The binder covers a mixed surface on an ATP-grasp domain-containing protein from Hyphomicrobiales: an exposed strand, the loop that follows it, and a neighbouring helix. The binder is a 71-residue miniprotein with a helix and a sheet of its own. All structures and binding effects described here come from computational models, and none is an experimental measurement.

Target sequence: MAQSDFVRYSGGMTQDQDIPNNVKRAVEKVLRDRLGPAGFSGADIRADRDVDGDPILLVDVNYNFVDRPISSKITFGLPTEVRKALISLGESRFPQIRHHFNEQQKIAS

Starting binder sequence: MIIEKNVSEEEVMSEIFKQIRKFKESDEDVKLILNAGDERYEILFKKEGEFIVLYLKDKDGIPFKQYISLN

Folding the sequences together gives this model.
């Protein structure tokens, strides 16, 4: 069905489910800057809930296979950088970042 | 199980990934301690569903997790 180009109003309740464009862009920028050399192919960023029902940002990171070893430093500090970007935009939801590596992808030692 | 190693600063992340691959074949949780000069990194590895989950702390001591799937 067509996406509603005019906002359907639900009095702010949907704001907890939506991801503002600036938040999405900020997360994507951090991911691209850190993971580009590792074969970053894209991320799915969704509003979700943790086991207690609290809102989170669920971030599934996908990688293309790179026909060479990729840097072992790709994930270190990433959750901290994402969190800092979110806090700077007033976004209080925690990012849950899940990395989907190809099993055959080599990592430089 | 607790694994403690001295590594160079440039080897920290490669050692973490090496241990991730070994942990895929393990049946017990692992605590990895890496001493790199003046820095000490402590990572707890657990299996949660299809993911290997690394329990870490940032430089302010705030806990966070990374989820890794090897396909």
């Amino acid at each position: 069905m067509a996406q509603s180009d005019f906002v359907r109003y639900s009095g702010g309740m949907t704001q907890d489910q939506d991801i503002p464009n600036n938040v999405k862009r900020a997360v994507e920028k951090v991911l691209r800057d850190r993971l580009g050399p590792a074969g970053f192919s894209g991320a799915d960023i969704r509003a979700d809930r943790d086991v207690d029902g609290d809102p989170i940002l669920l971030v599934d990171v996908n990688y293309n296979f790179v026909d060479r070893p990729i840097s072992s430093k790709i994930t270190f500090g990433l959750p901290t950088e994402v969190r800092k970007a979110l806090i700077s935009l007033g976004e209080s939801r925690f990012p849950q970042i899940r990395h989907h590596f190809n099993e055959q992808q080599k990592i430089a030692s | 199980m607790i694994i403690e190693k001295n590594v160079s600063e440039e080897e920290v992340m490669s050692e973490i990934f090496k241990q991730i691959r070994k942990f895929k074949e393990s049946d017990e949780d692992v605590k990895l301690i890496l001493n790199a000069g003046d820095e000490r990194y402590e990572i707890l590895f657990k299996k949660e569903g299809e993911f290997i989950v690394l329990y870490l702390k940032d430089k302010d001591g705030i806990p966070f997790k990374q989820y890794i799937s090897l396909n």

In the starting model, the binder's last strand pairs with the target's strand, with backbone hydrogen bonds running from binder Tyr67, Ser69 and Asn71 to target His99, Phe101 and Glu103. The binder's helix lies alongside, reaching target Ser72, Phe101 and the loop out to Ser109. Each variant is built on, and compared with, the best design so far, called the current lead.

## Variant 1: S14E

Variant S14E gives predicted affinity on a par with the starting design. Binder Ser14, in the helix, rests against target Ser109, and glutamate keeps that contact. The longer, charged side chain finds no new partner, and serine stays.

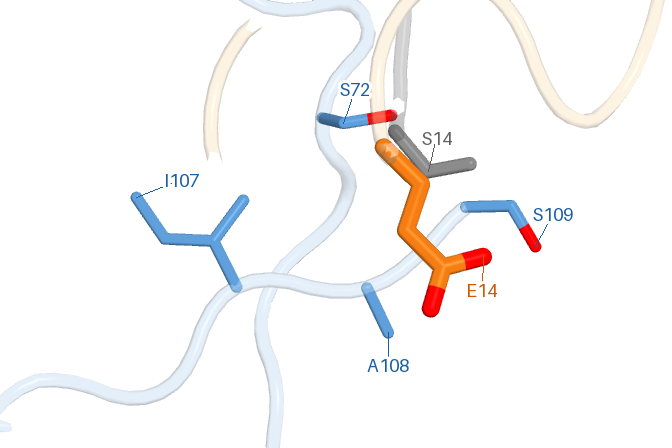
S14E near target Ser72, Ile107 and Ser109, with the old side chain gray, the new one orange and target residues blue. These views use one predicted model apiece and draw its polar contacts as dashes; the description keeps to bonds found in a majority of the models.

## Variant 2: I68D

With I68D, predicted affinity falls below that of the current lead. Binder Ile68, on the pairing strand, lies against target Phe101, whereas the aspartate variant cannot be placed reliably on the target. A charge is probably a poor replacement for a hydrocarbon beside this aromatic ring.

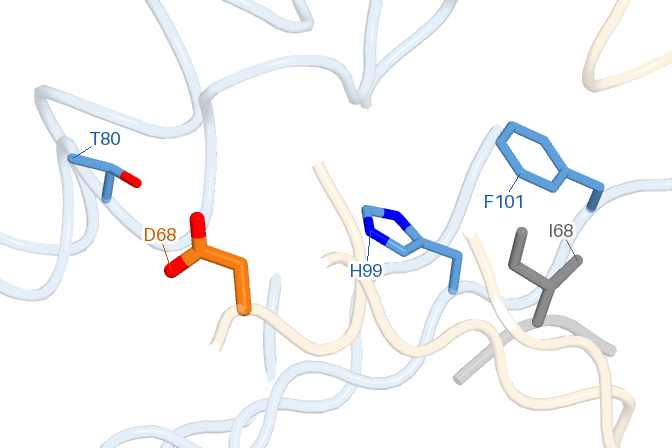
I68D, laid onto the earlier design's pose, with target Thr80, His99 and Phe101.

## Variant 3: L70I

When L70I is introduced, the modelled complex is about as tight as before. Both isomers touch target Glu103 from near the end of the pairing strand, so the branching of the side chain seems to matter little. Leucine is kept.

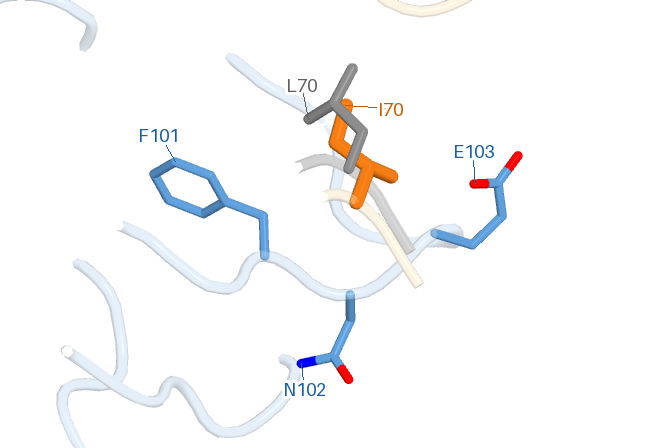
L70I beside target Phe101, Asn102 and Glu103.

## Variant 4: E10K

E10K appears to leave predicted binding essentially unchanged. Glu10, in the binder's helix, has no persistent partner on the target, and lysine only grazes target Ser109. The charge reversal is not carried forward.

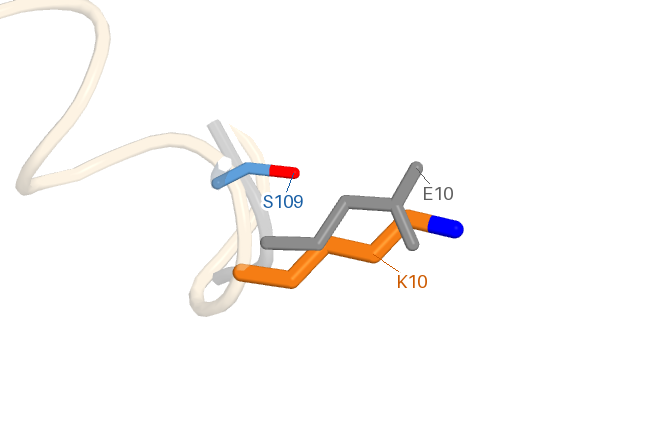
E10K near target Ser109, with the old binder laid onto the new pose.

## Variant 5: L56Y

The binder with L56Y is predicted to outbind the current lead, and takes its place. Leu56, on the fourth strand, makes no lasting contact, while tyrosine just reaches Phe76 and Pro79 on the target's helix. Binder Phe64 also gains a contact with target Thr80, and binder Gln66 a hydrogen bond to target His99. The ring's own contact is light, so some of the benefit may come from its neighbours settling in.

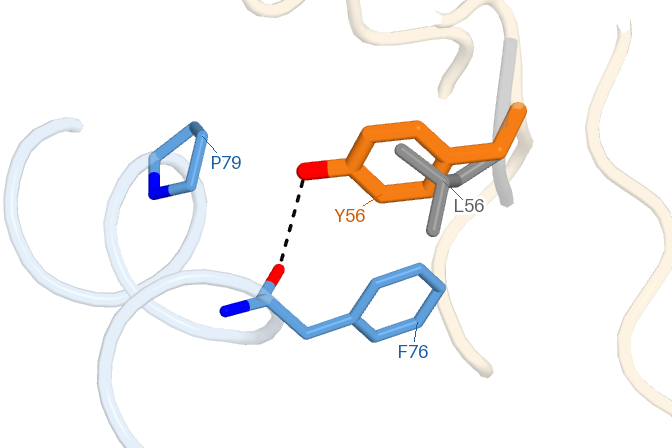
L56Y with target Phe76 and Pro79.

## Variant 6: E11K

Variant E11K yields roughly the same predicted affinity and is not adopted. Binder Glu11, in the helix, brushes target Ser109, and lysine loses even that. The contact seems to contribute little.

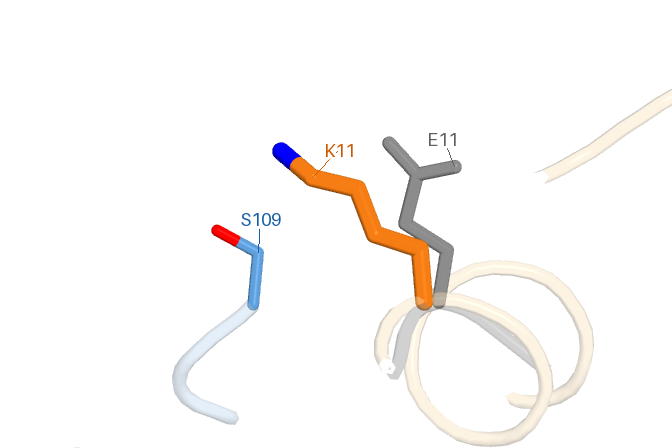
E11K near target Ser109.

## Variant 7: Q66R

Under Q66R, predicted affinity drops far below the current lead's. Binder Gln66 reaches from the pairing strand to both the target's helix and its strand, hydrogen bonding to the Thr75 backbone and to His99 while touching Pro79. With arginine, the model finds no dependable binding arrangement. Its length and charge may be hard to accommodate in this space.

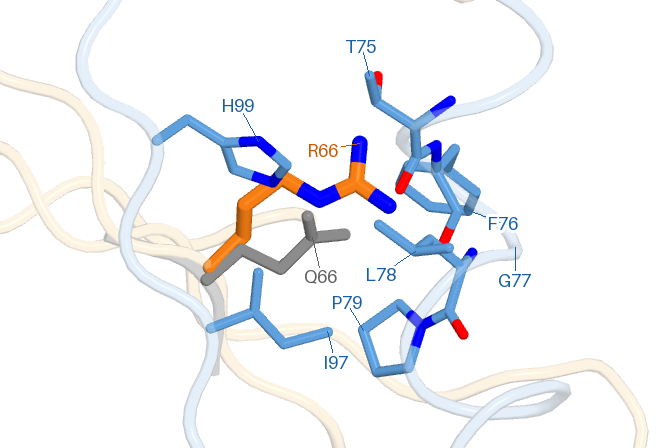
Q66R, laid onto the earlier design's pose, among target Thr75, Phe76, Pro79 and His99.

## Variant 8: Q66T

When Q66T is introduced, the predicted complex is weaker. Threonine loses glutamine's hydrogen bonds and only skims target Pro79, Ile97 and His99. It is probably too short to fill the space.

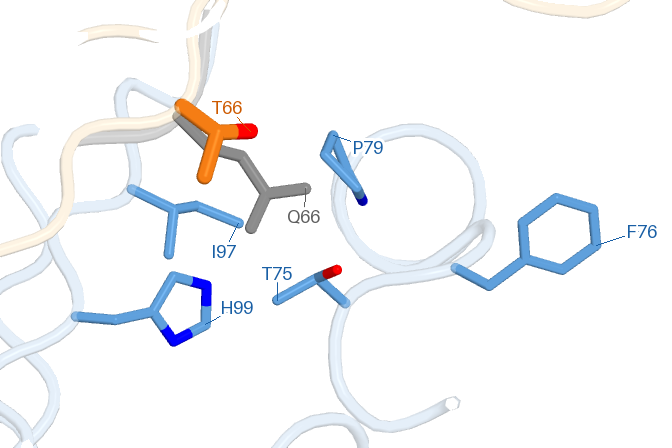
Q66T with target Thr75, Pro79, Ile97 and His99.

## Variant 9: I68H

I68H appears to impair predicted binding severely. In the current lead, binder Ile68 sits against target His99 and Phe101, and histidine leaves the binder's placement uncertain. Its flat, polar ring seems unable to stand in for an aliphatic side chain.

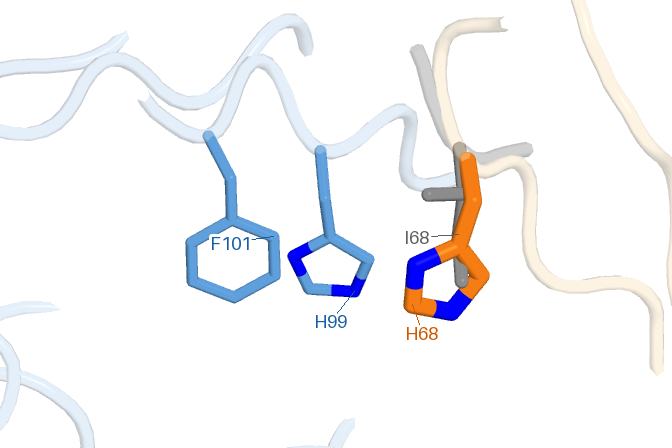
I68H beside target His99 and Phe101.

## Variant 10: Q66M

The binder with Q66M is predicted to outbind the current lead by a wide margin, and becomes the new lead. Methionine gives up glutamine's hydrogen bonds and nestles against target Thr75, Phe76 and His99. A flexible, nonpolar chain of similar length probably suits these rings better, and costs less to strip of water.

The interface shifts too. Binder Glu10, Val12 and Met13 gain contacts with target Pro69, Ser72 and Ile70, respectively. Binder Phe17 leaves target Ile107, binder Phe64 leaves target Thr80, and binder Tyr67 loses a backbone hydrogen bond to target Ile97.

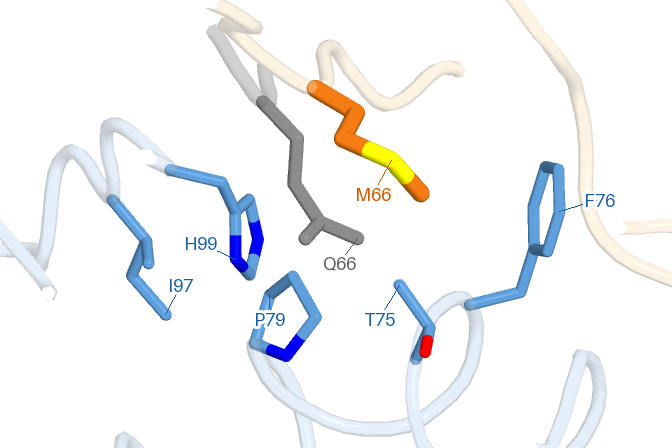
Q66M among target Thr75, Phe76, Pro79 and His99.

## Variant 11: Y56S

Variant Y56S brings a loss of predicted affinity. Binder Tyr56 now leans on target Phe76 and hydrogen bonds to its backbone, whereas serine hardly reaches it. Binder Phe64 picks up a contact with Phe76, but binder Glu10 and Glu39 lose theirs with target Pro69 and Lys73. A hydroxyl seems insufficient without the ring's reach and surface.

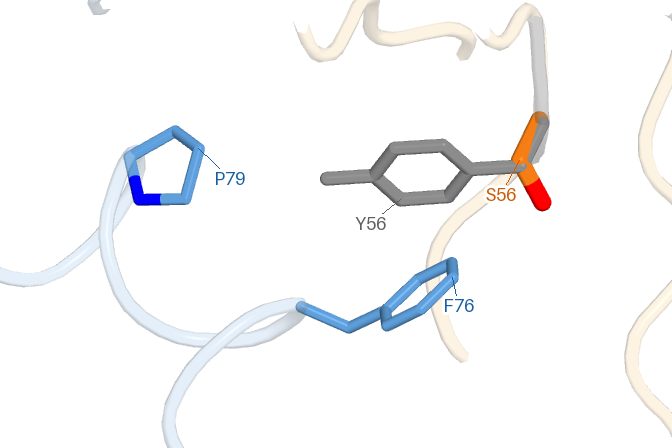
Y56S with target Phe76 and Pro79.

## Variant 12: N6E

With N6E, the current lead's predicted affinity is retained. Neither asparagine nor glutamate engages the target from this spot on the binder's first strand, and the lead is unchanged.

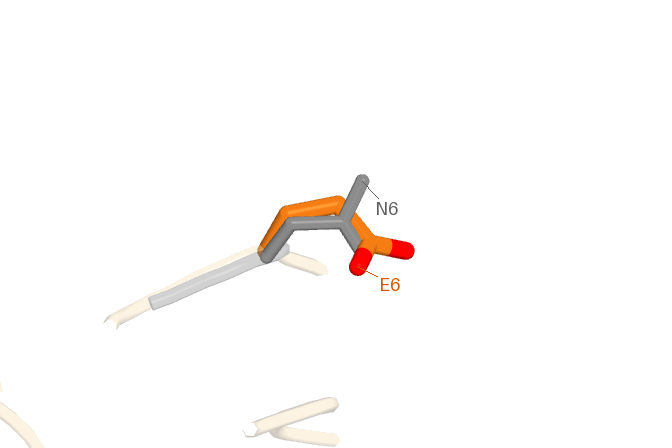
N6E, with no target residue close enough to be drawn.

## Variant 13: M66A

When M66A is introduced, the modelled complex is much weaker. Alanine keeps none of methionine's contacts with target Thr75, Phe76 and His99, probably leaving a gap. Binder Ile68 gains a contact with His99, but binder Glu9 and Phe17 part from target Lys73 and Ile70, and binder Arg21 loses its salt bridge to target Glu103. Being nonpolar is apparently not enough here without length.

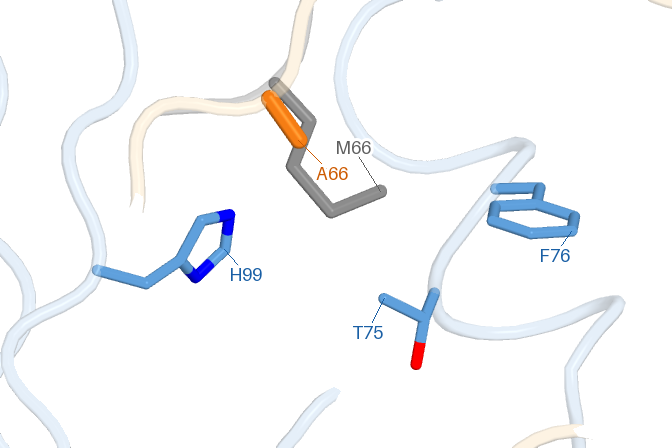
M66A with target Thr75, Phe76 and His99.

## Variant 14: I68N

I68N appears to do great harm to predicted binding. Binder Ile68 covers target Phe101, and with asparagine no convincing complex emerges. Since this neutral amide fares poorly along with aspartate and histidine, polarity in general looks a likelier problem than charge alone.

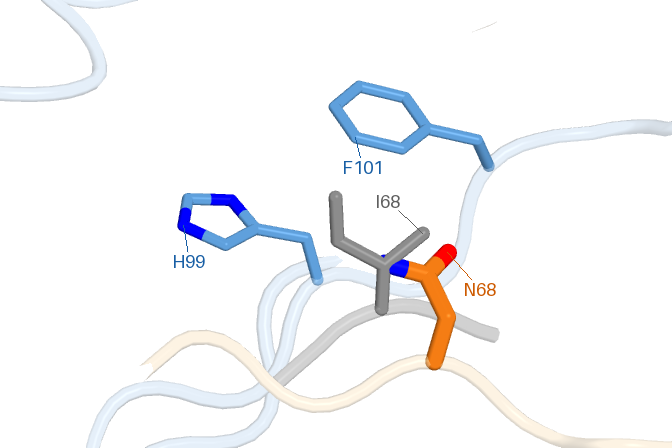
I68N, laid onto the earlier design's pose, beside target His99 and Phe101.

## Variant 15: Y41D

The binder with Y41D underperforms the current lead in predicted binding. Tyr41, on the binder's third strand, hydrogen bonds to target Ser72 and lies against both it and Phe76. Aspartate holds neither, and binder Glu9 and Glu39 also lose touch with target Lys73. A short acid probably cannot replace the ring's cover over this helix.

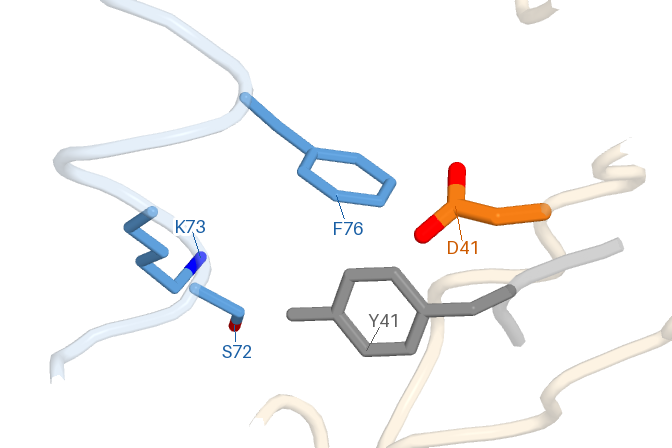
Y41D with target Ser72, Lys73 and Phe76.

## Variant 16: E48D

Variant E48D gives a gain in predicted affinity and becomes the current lead. Neither acid, on the binder's third strand, makes sustained contact with the target. Binder Tyr67 regains its backbone hydrogen bond to target Ile97, while binder Ser69 loses a contact with target His100. Any effect is presumably indirect, and the contacts do not clearly explain it.

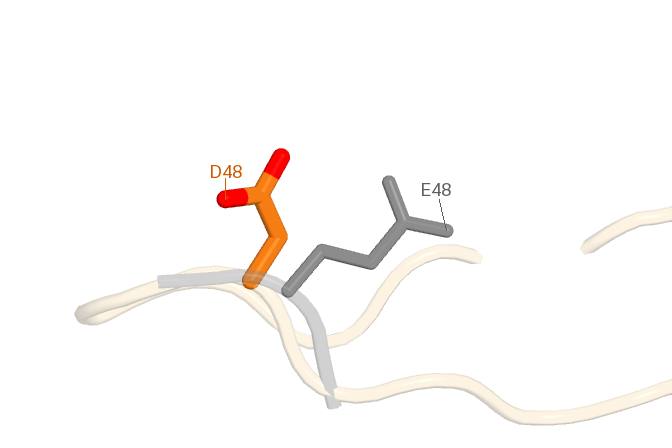
E48D, with no target residue near enough to be drawn.

## Variant 17: F17V

With F17V, predicted affinity is diminished relative to the current lead. From the binder's helix, Phe17 spans target Ile70 and Phe101, while valine only glances off Phe101. The smaller side chain likely leaves this hydrophobic patch underfilled.

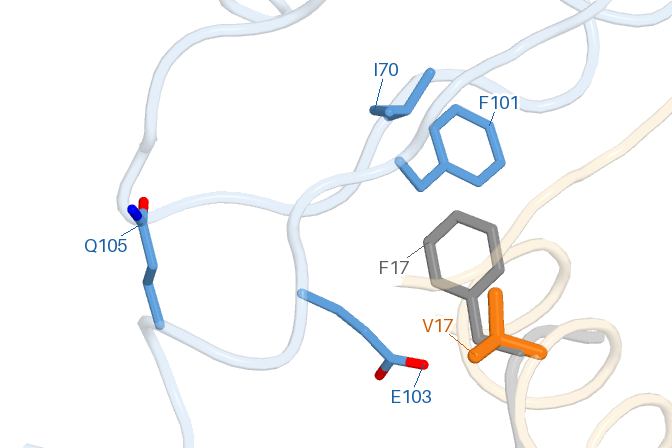
F17V with target Ile70, Phe101 and Glu103.

## Variant 18: F51Q

When F51Q is introduced, the predicted complex is weaker. Phe51, on the binder's fourth strand, lies against target Arg98 and His100, whose flat groups suit an aromatic partner. Glutamine keeps only a faint contact with Arg98.

Elsewhere, binder Asp58, Ile62 and Phe64 find target Thr80, Phe94 and Arg83, but binder Phe17 leaves target Ile70 and binder Tyr56 loses its hydrogen bond to target Phe76. The new contacts apparently do not make up for the losses.

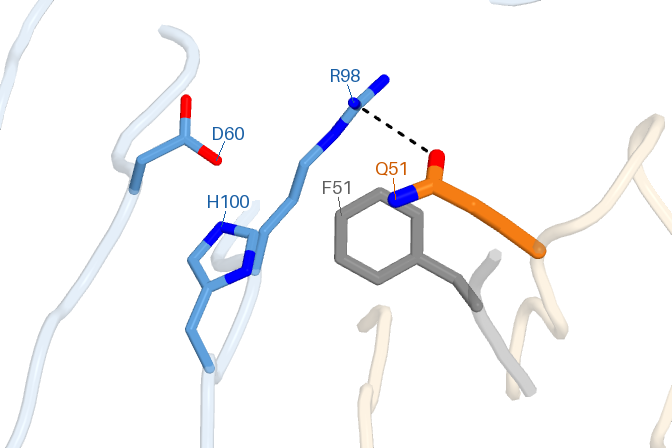
F51Q with target Asp60, Arg98 and His100.

## The resulting design

The best design overall carries E48D+L56Y+Q66M. It is predicted to bind far better than the start, and its interface is modelled with confidence.

Final binder sequence: MIIEKNVSEEEVMSEIFKQIRKFKESDEDVKLILNAGDERYEILFKKDGEFIVLYYKDKDGIPFKMYISLN

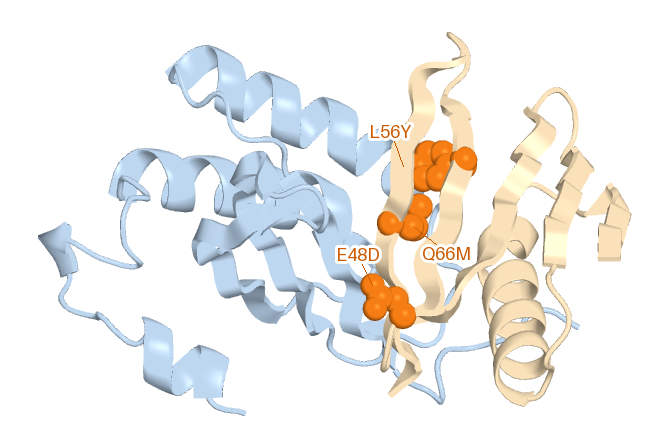
The whole final complex, with the target pale blue, the binder pale orange and side chains that differ from the start as orange spheres.

## What this target wants

The predictions favor a binder that pairs with the target's strand, through the backbone of binder Tyr67, Ser69 and Asn71, and covers the adjoining hydrophobic surface around target Phe76 and Phe101. Binder position 66 does best with a long, flexible, nonpolar side chain, methionine, against target Thr75, Phe76 and His99. Position 68 favors isoleucine against target Phe101 over every polar replacement tried.

Aromatic side chains are favored around this centre: binder Tyr41 and Tyr56 offer both rings and hydrogen bonds to the target's helix, Phe17 bridges target Ile70 and Phe101, and Phe51 covers target Arg98 and His100. Aspartate is preferred to glutamate at binder position 48, for unclear reasons, while the substitutions tried at 6, 10, 11, 14 and 70 make little difference.

The models argue against polar residues at binder position 68, arginine or short side chains at 66, and trading any of those aromatic rings for something small or polar.